Engineer: The target is a DUF4286 family protein from a Bacteroidota bacterium: MRIYAVRVELEAEIAEAWQRWMVHTHIPEVLQTGYFRGHRFGEVVEPPPPAGYRTFLVLYEAASAESLQAYLEKEAPRLRAAYPPEFQGRFRAERWVWEMR

The starting design is an antibody Fv, numbered sequentially along each chain: VH: EVQLVESGGGLVQPGGSLRLSCAASGFTFSSSVLTWVRQAPGKGLEWIGYIYGDDGIAYYASWAKSRSTISRDTSKNTVYLQMGSLRAEDMAVYYCARLNPNRRFTMDAWGQGTTVTVSS VL: AIRMTQSPSSFSASTGDRVTITCQASESIKKGLSWYQQKPGKAPKLLIYYADDLQSGVPSRFSGSGSGTDFTLTISSLQPEDFATYYCAQFTVRPRPNYVFGGGTKVEIK

Predicted starting complex, target first:
């Protein structure tokens, strides 16, 4: 099983609005593409974020390597481009793909 | 143990209204998503709407939107359904269920239901 | 809005039978299908999500398959407790959140 992990470091001032958008809109839209069987979402407690920031991690459970590749090619650009303007320039995202052993 | 207990069912007249409650326990209410589903006698399941426990924002089936309100009271871990302009077709068992966001918003816990009877 | 069509609407079967229930979506939902079981007088119970992933505590005789528009729930060897009505369901978030159940398939004892 492939895990698509996204770590997001945000300015603290936008973190509550961003979490609401993630839970109500973005995560459901990512799942709606049909490429993932589920997800986990949480705030990173350790290590602590830099002062003035909050850090979150979302893990998407892809059914197969092929499913994840199709998502990254066909849907991810559109979903990244759909980020609300009020968050633009106020966060950093890092992404990993790992293989469950 | 996750529990959802519906109440407030009973006999109502056509044109009347209902107010149902769903008391939740065994999970963190403020981070949960709760939904109402109904089932008319001998019929299938019909989704009404769901509500986020954290901020109380609700979403509704198109047929239900004009005459339904879903709300919550975080101090009581309770979700409510109010529905007006009742008709015979609204006679049903009304269920409360928890949506699990981690499993694609599937309904992984259900209450026992409360029965609403509509008669003249 | 996506419509879900189940077939058959009902049928009779014997303990030990292999049972197959189908669900068809009006447009592709990929693997975004779930299955629920409802026994008479009881609330529904989640069996399967993501077309073929068993919910915790569900017996391995239940299995799901399919992708796109056509989906199947299979019970490999029907048990007395499996006489129930089965519903498929799907969830969409755009343009608005919408949850749609199929019409149900009632499995009756022969």
């Amino acid at each position: 099983m492939r895990i698509y992990a996204v770590r997001v470091e945000l300015e603290a001032e936008i973190a509550e609005a961003w979490q609401r958008w993630m839970v109500h809109t973005h995560i459901p839209e990512v799942l709606q593409t049909g490429y993932f069987r589920g997800h986990r979402f949480g705030e990173v407690v350790e290590p602590p974020p830099p002062a003035g920031y909050r850090t979150f991690l979302v893990l998407y459970e892809a059914a197969s390597a092929e499913s994840l590749q199709a998502y990254l090619e066909k849907e991810a650009p559109r979903l990244r481009a759909a980020y609300p303007p009020e968050f633009q320039g106020r966060f950093r995202a890092e992404r990993w793909v790992w293989e469950m052993r | 143990e996750v529990q959802l207990v519906e109440s407030g069912g009973g006999l109502v007249q056509p044109g009347g209204s209902l107010r149902l409650s769903c008391a939740a326990s065994g999970f963190t209410f403020s981070s949960s998503v709760l939904t109402w589903v109904r089932q008319a006698p001998g019929k299938g399941l019909e989704w009404i709407g769901y509500i986020y426990g954290d901020d109380g924002i609700a979403y509704y089936a198109s047929w239900a939107k004009s005459r339904s309100t879903i709300s919550r009271d975080t101090s009581k871990n309770t979700v409510y359904l109010q529905m007006g302009s009742l008709r015979a077709e609204d006679m049903a068992v009304y269920y409360c269920a928890r949506l699990n966001p981690n499993r694609r918003f599937t309904m992984d816990a259900w209450g026992q239901g409360t029965t609403v009877t509509v008669s003249s | 809005a996506i419509r879900m069509t189940q077939s058959p609407s009902s049928f009779s079967a014997s303990t030990g039978d292999r049972v197959t229930i189908t669900c068809q979506a009006s447009e592709s939902i990929k693997k975004g299908l779930s299955w629920y079981q409802q026994k008479p007088g009881k609330a529904p119970k989640l069996l399967i999500y993501y077309a073929d992933d068993l919910q915790s505590g569900v017996p391995s005789r239940f299995s799901g398959s399919g992708s796109g528009t056509d989906f199947t729930l299979t019970i490999s060897s029907l048990q007395p407790e499996d006489f129930a009505t089965y519903y498929c369901a799907q969830f969409t978030v755009r343009p608005r959140p919408n949850y749609v159940f199929g019409g149900g398939t009632k499995v009756e004892i022969k």

How does it sit?

Analyst: Heavy CDR-H2 meets target Val23 and His24, while CDR-H3 reaches from Pro28 to the strand carrying His39. Light CDR-L3 covers target Pro28, Glu29 and Gln32, and CDR-L1 and CDR-L2 lie around the Gly34 loop. All structures here, and all gains, losses and ties, are computed rather than measured.

Engineer: Tell me if threonine in place of heavy Asp55, leucine in place of light Lys31 and isoleucine in place of light Tyr50 compromise binding.

Analyst: Yes, predicted binding is compromised. Asp55 hydrogen-bonds to target His24, Lys31 grazes Gly34, and Tyr50 bonds to the backbone of Gly34 and Tyr35. The variant has no reliable placement, and no single mutation can be blamed.

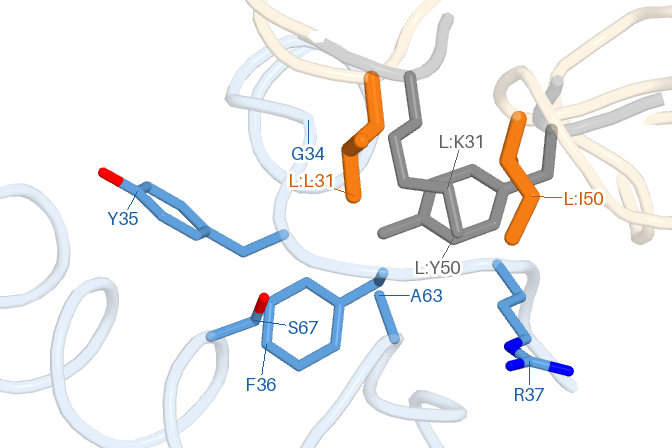
Light Ile50 and Leu31 near target Gly34 to Arg37, with old side chains gray, new ones orange and target residues blue. In every panel, a dashed line is a polar contact in that particular model; some don't hold up in repeat predictions, and the text doesn't count them.

Engineer: State how glycine in place of heavy Asp55 alters the interaction.

Analyst: The modelled interaction is diminished, and the pose becomes uncertain. Glycine has no side chain to bond with target His24 and may also loosen the loop.

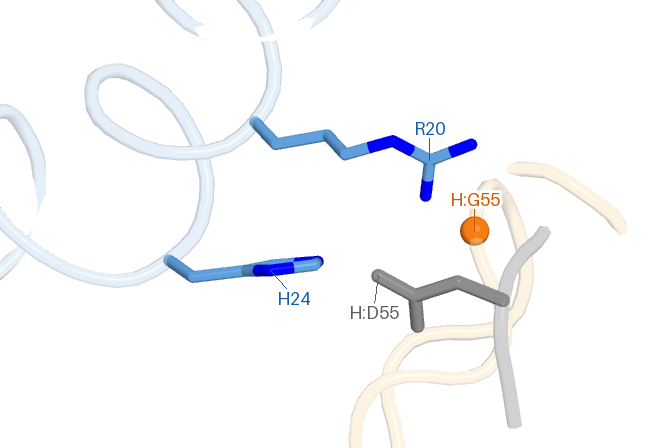
Glycine at heavy 55, with target Arg20 and His24.

Engineer: Do arginine in place of heavy Tyr52, proline in place of heavy Ile57 and glycine in place of light Arg94 enhance affinity?

Analyst: No, predicted affinity is diminished. Tyr52 and Ile57 rest against target His24, and Arg94 forms a salt bridge with Glu29. All these side chains change together, and no dependable pose remains to separate their effects.

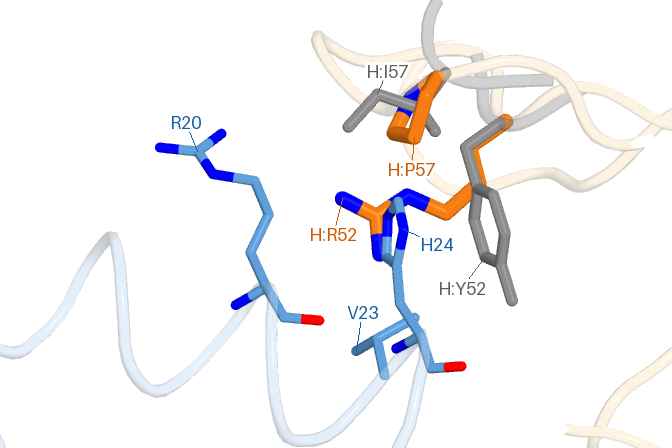
Heavy Arg52 and Pro57, overlaid on the earlier pose near target Val23 and His24.

Engineer: Does lysine in place of heavy Tyr52 compromise binding?

Analyst: Yes, in the prediction, and the placement is unclear. A flexible, charged chain is probably a poor substitute for the broad ring covering target Val23 and His24.

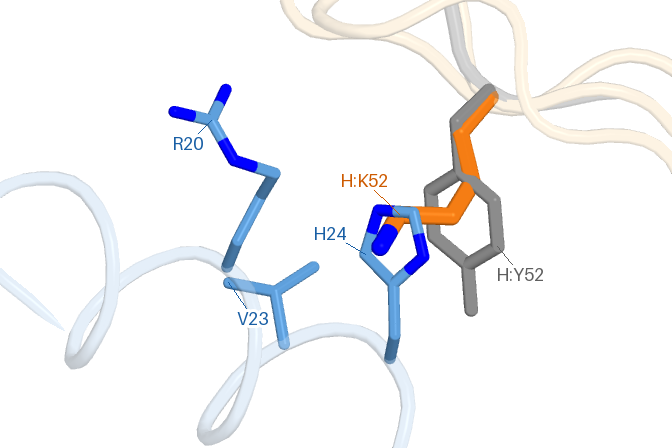
Heavy Lys52, overlaid on the earlier pose near target Val23 and His24.

Engineer: How does glutamine in place of light Val93 alter the interaction?

Analyst: The computed interaction is diminished, with no settled pose. Valine fits against target Pro28 and Glu29, where glutamine may be too long and polar.

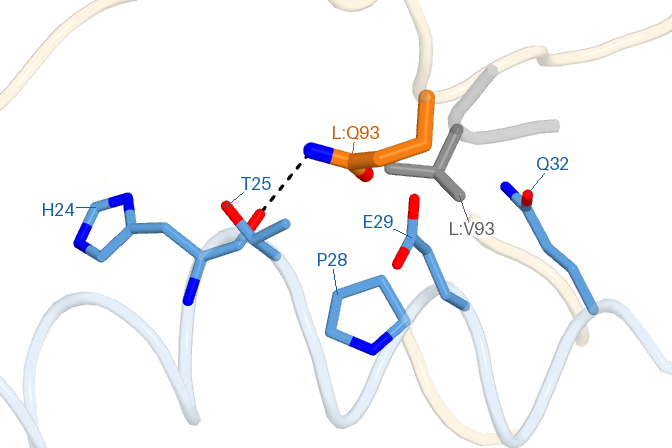
Glutamine at light 93, with target Pro28 and Glu29.

Engineer: Does histidine in place of light Pro97 enhance affinity?

Analyst: Yes, predicted affinity is enhanced. Proline makes no lasting contact, whereas histidine leans on target His24 and hydrogen-bonds to its backbone, which plausibly explains the gain. Heavy Ile57 also reaches target Arg20, and heavy Asn102 adds contacts at Gly38 and His39. This becomes the reference.

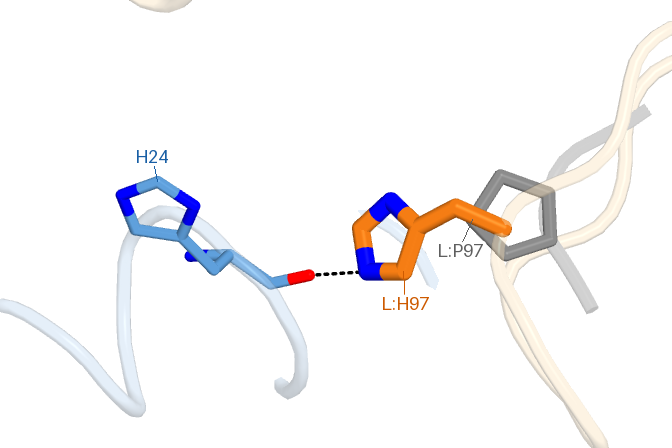
Histidine at light 97, with target His24.

Engineer: Tell me if methionine in place of heavy Tyr59 compromises binding.

Analyst: Yes, modelled binding suffers. In the reference, Tyr59 both presses against target His24 and hydrogen-bonds to it. Methionine, lacking the ring and hydroxyl, only brushes it.

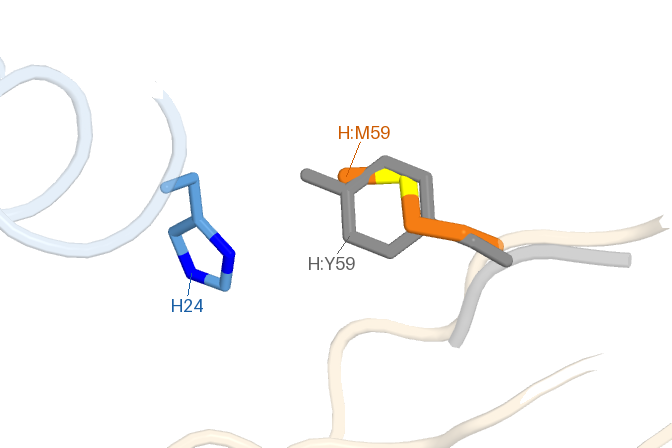
Methionine at heavy 59, with target His24.

Engineer: State what glutamine in place of light Val93 does in this reference.

Analyst: The predicted interaction is greatly diminished. Valine still sits against target Pro28, and glutamine again leaves the pose unresolved, suggesting that this spot suits a compact, nonpolar side chain.

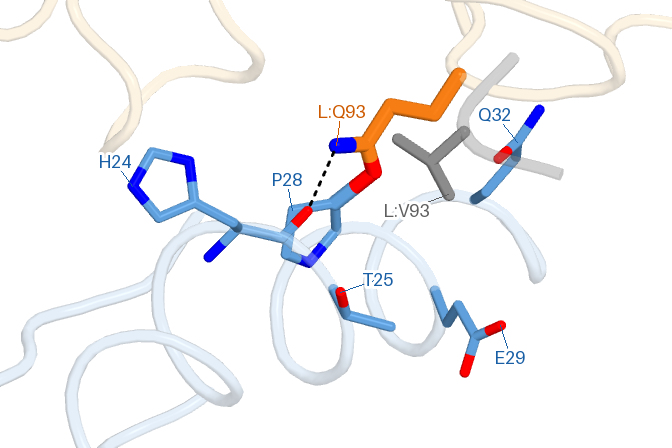
Glutamine at light 93, near target Pro28 and Glu29.

Engineer: Do leucine in place of heavy Asp55, tyrosine in place of heavy Phe105 and arginine in place of light Tyr49 enhance affinity?

Analyst: No, predicted affinity is comparable, so the reference stays. Leucine trades a salt bridge with target Arg20 and the His24 hydrogen bond for packing against Arg20, so those polar links seem replaceable in this combination. Tyr105 keeps the ring contact with target Pro28 and Leu31. Neither residue at light framework position 49 engages the target steadily.

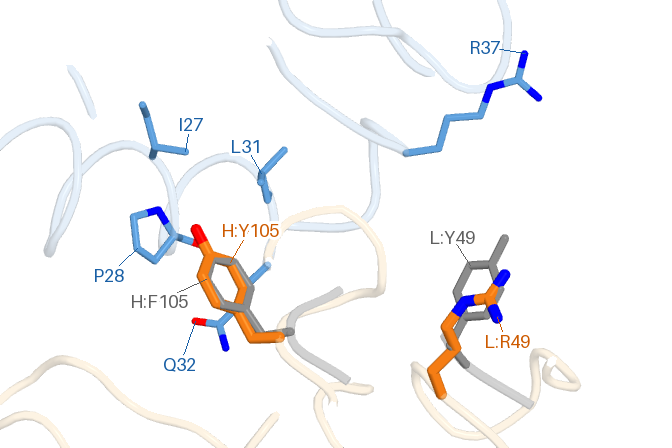
Heavy Tyr105 and light Arg49, with target Pro28, Leu31 and Arg37.

Engineer: Do glutamate in place of heavy Ser31, tyrosine in place of heavy Asn102 and glycine in place of heavy Thr106 compromise binding?

Analyst: They don't; they are predicted to strengthen it, and all carry into the new reference. Asn102 hydrogen-bonds to target His39, while the larger tyrosine spreads across Val23, Ile27 and His39. Heavy Phe105 and light Lys31 gain contacts with target Gln32, though heavy Arg104 loses its bond to the Phe36 backbone. Heavy 31 and 106 have no steady contact before or after. Tyrosine's packing is a plausible cause, but it isn't tested alone.

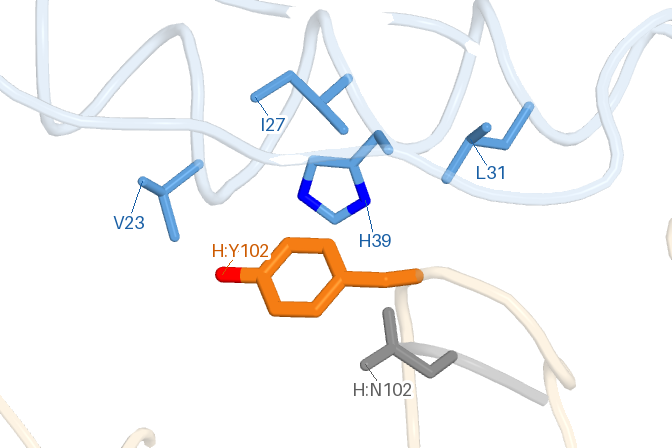
Tyrosine at heavy 102 near target Val23, Ile27 and His39, with the old binder overlaid on the new pose.

Engineer: How does leucine in place of light Asp53 alter the interaction?

Analyst: The computed interaction is sharply diminished. Asp53 pairs with target Arg37 in the starting design, but here neither it nor leucine holds a steady contact. The contacts don't explain this loss.

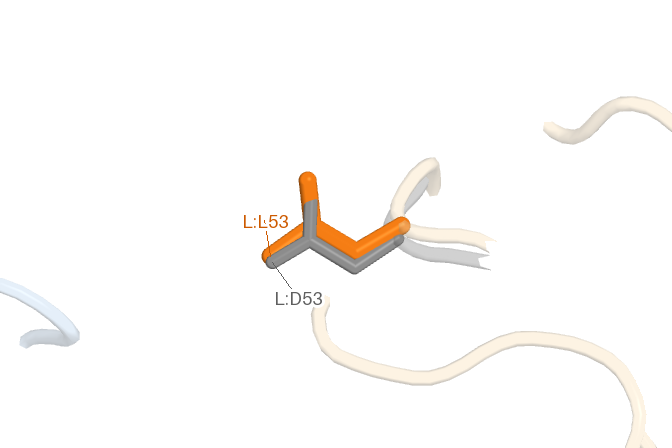
Leucine at light 53, with the old binder overlaid on the new pose and no target residue close enough to draw.

Engineer: Do threonine in place of heavy Tyr52, leucine in place of heavy Phe105 and proline in place of light Phe91 enhance affinity?

Analyst: No, predicted affinity falls a long way, with no trustworthy pose. Tyr52 lies against target His24, Phe105 covers Pro28, Leu31 and Gln32, and the Phe91 backbone bonds to Gln32. Losing the rings may cost packing, and proline may distort CDR-L3, but their shares are unknown.

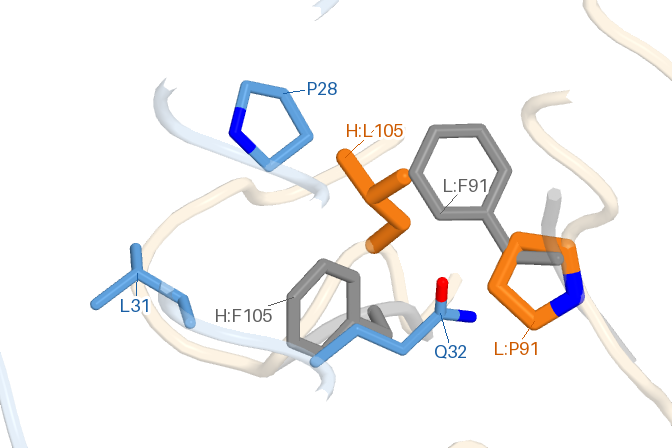
Heavy Leu105 and light Pro91, overlaid on the earlier pose near target Pro28, Leu31 and Gln32.

Engineer: Tell me if histidine in place of heavy Tyr52, serine in place of heavy Asp55 and glutamate in place of light Asp53 compromise binding.

Analyst: Yes, severely in the prediction, and the placement is uncertain. Both heavy mutations alter partners of target His24, which may matter. Light Asp53 has no steady contact, but the previous change there prevents us from assuming glutamate is harmless.

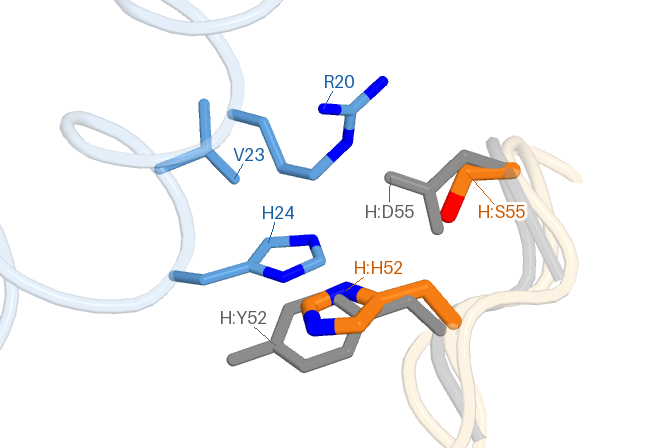
Heavy His52 and Ser55, overlaid on the earlier pose near target Arg20, Val23 and His24.

Engineer: State how tyrosine in place of light Arg94 alters the interaction.

Analyst: The modelled interaction is much diminished, and no clear pose emerges. Arginine lies along target Glu29 and pairs with its charge. Neutral tyrosine cannot form that salt bridge, a likely reason for the drop.

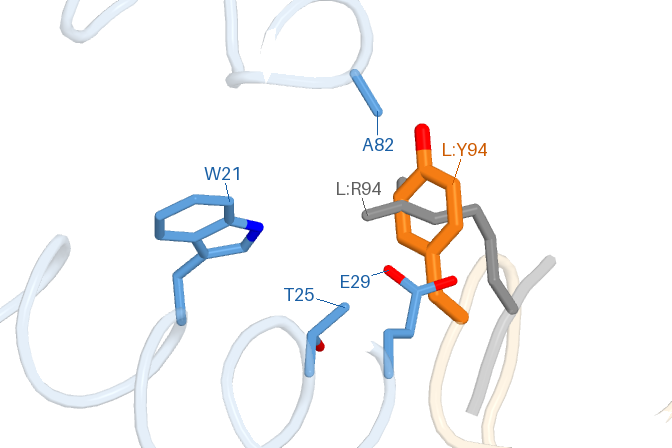
Light Tyr94, overlaid on the earlier pose near target Thr25 and Glu29.

Engineer: Does threonine in place of heavy Ile57 enhance affinity?

Analyst: No, expected affinity is comparable, and the reference keeps isoleucine. Threonine still touches target His24 but gives up Arg20. Heavy Asp55 switches from His24 to a salt bridge with Arg20, and heavy Tyr102 picks up target Leu31, perhaps compensating.

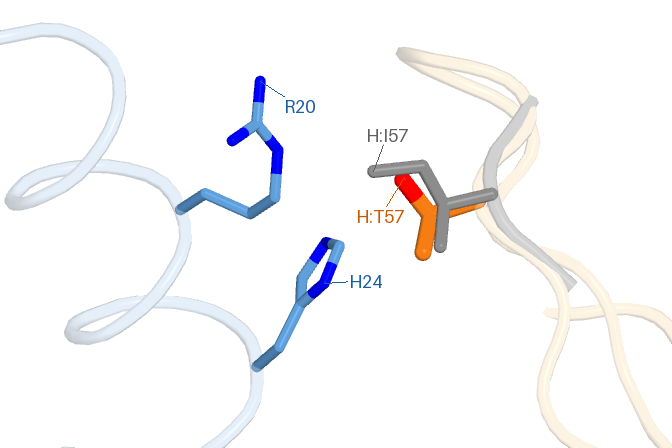
Threonine at heavy 57, with target Arg20 and His24.

Engineer: Does isoleucine in place of light Tyr50 compromise binding?

Analyst: It doesn't; predicted binding is far stronger, making this the reference. Tyrosine hydrogen-bonds to the backbone of target Leu31, Gly34 and Phe36. Isoleucine simply rests on Gly34, while heavy Tyr102 gains a backbone-to-backbone bond with target His39. The smaller side chain may let CDR-H3 settle against the strand. This mutation is also part of the first step's loss, so its companions or the surrounding sequence probably matter.

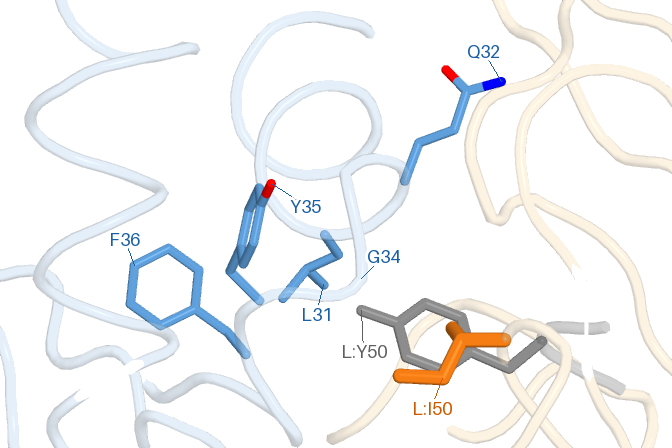
Isoleucine at light 50, with target Leu31, Gly34 and Phe36.

Engineer: Which design is best overall?

Analyst: That one, with heavy Glu31, Tyr102 and Gly106 and light Ile50 and His97. It is predicted to bind far better than the start, with a confidently modelled interface: VH: EVQLVESGGGLVQPGGSLRLSCAASGFTFSESVLTWVRQAPGKGLEWIGYIYGDDGIAYYASWAKSRSTISRDTSKNTVYLQMGSLRAEDMAVYYCARLNPYRRFGMDAWGQGTTVTVSS VL: AIRMTQSPSSFSASTGDRVTITCQASESIKKGLSWYQQKPGKAPKLLIYIADDLQSGVPSRFSGSGSGTDFTLTISSLQPEDFATYYCAQFTVRPRHNYVFGGGTKVEIK

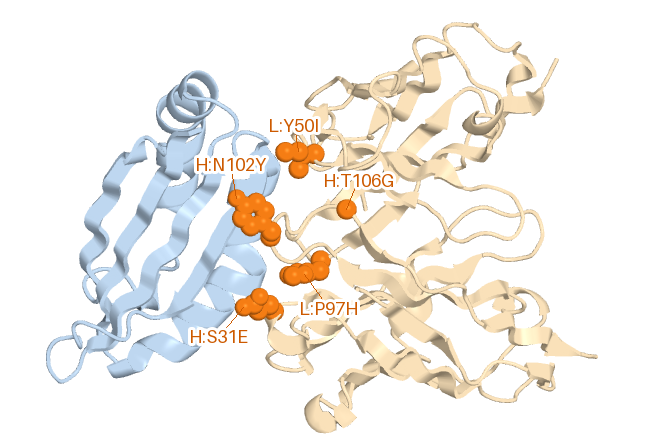
The final complex, with the target pale blue, the binder pale orange and changed side chains as orange spheres.

Engineer: What does this target want from a binder?

Analyst: The predictions favor surrounding target His24 with rings and hydrogen-bond partners: heavy Tyr52 and Tyr59 and light His97. Along the same helix, they favor compact, nonpolar light Val93 at Pro28, positive light Arg94 at Glu29, and an aromatic at heavy 105 over Leu31. Beyond it, they favor isoleucine at light 50 against Gly34 and, with less direct evidence, tyrosine at heavy 102 along the His39 strand.

Heavy 57 tolerates threonine, and heavy 55 accepts leucine in one combination. The predictions argue against glycine at heavy 55, lysine at heavy 52, methionine at heavy 59, glutamine at light 93 and an uncharged ring at light 94. They also favor keeping light Asp53, even without a steady contact.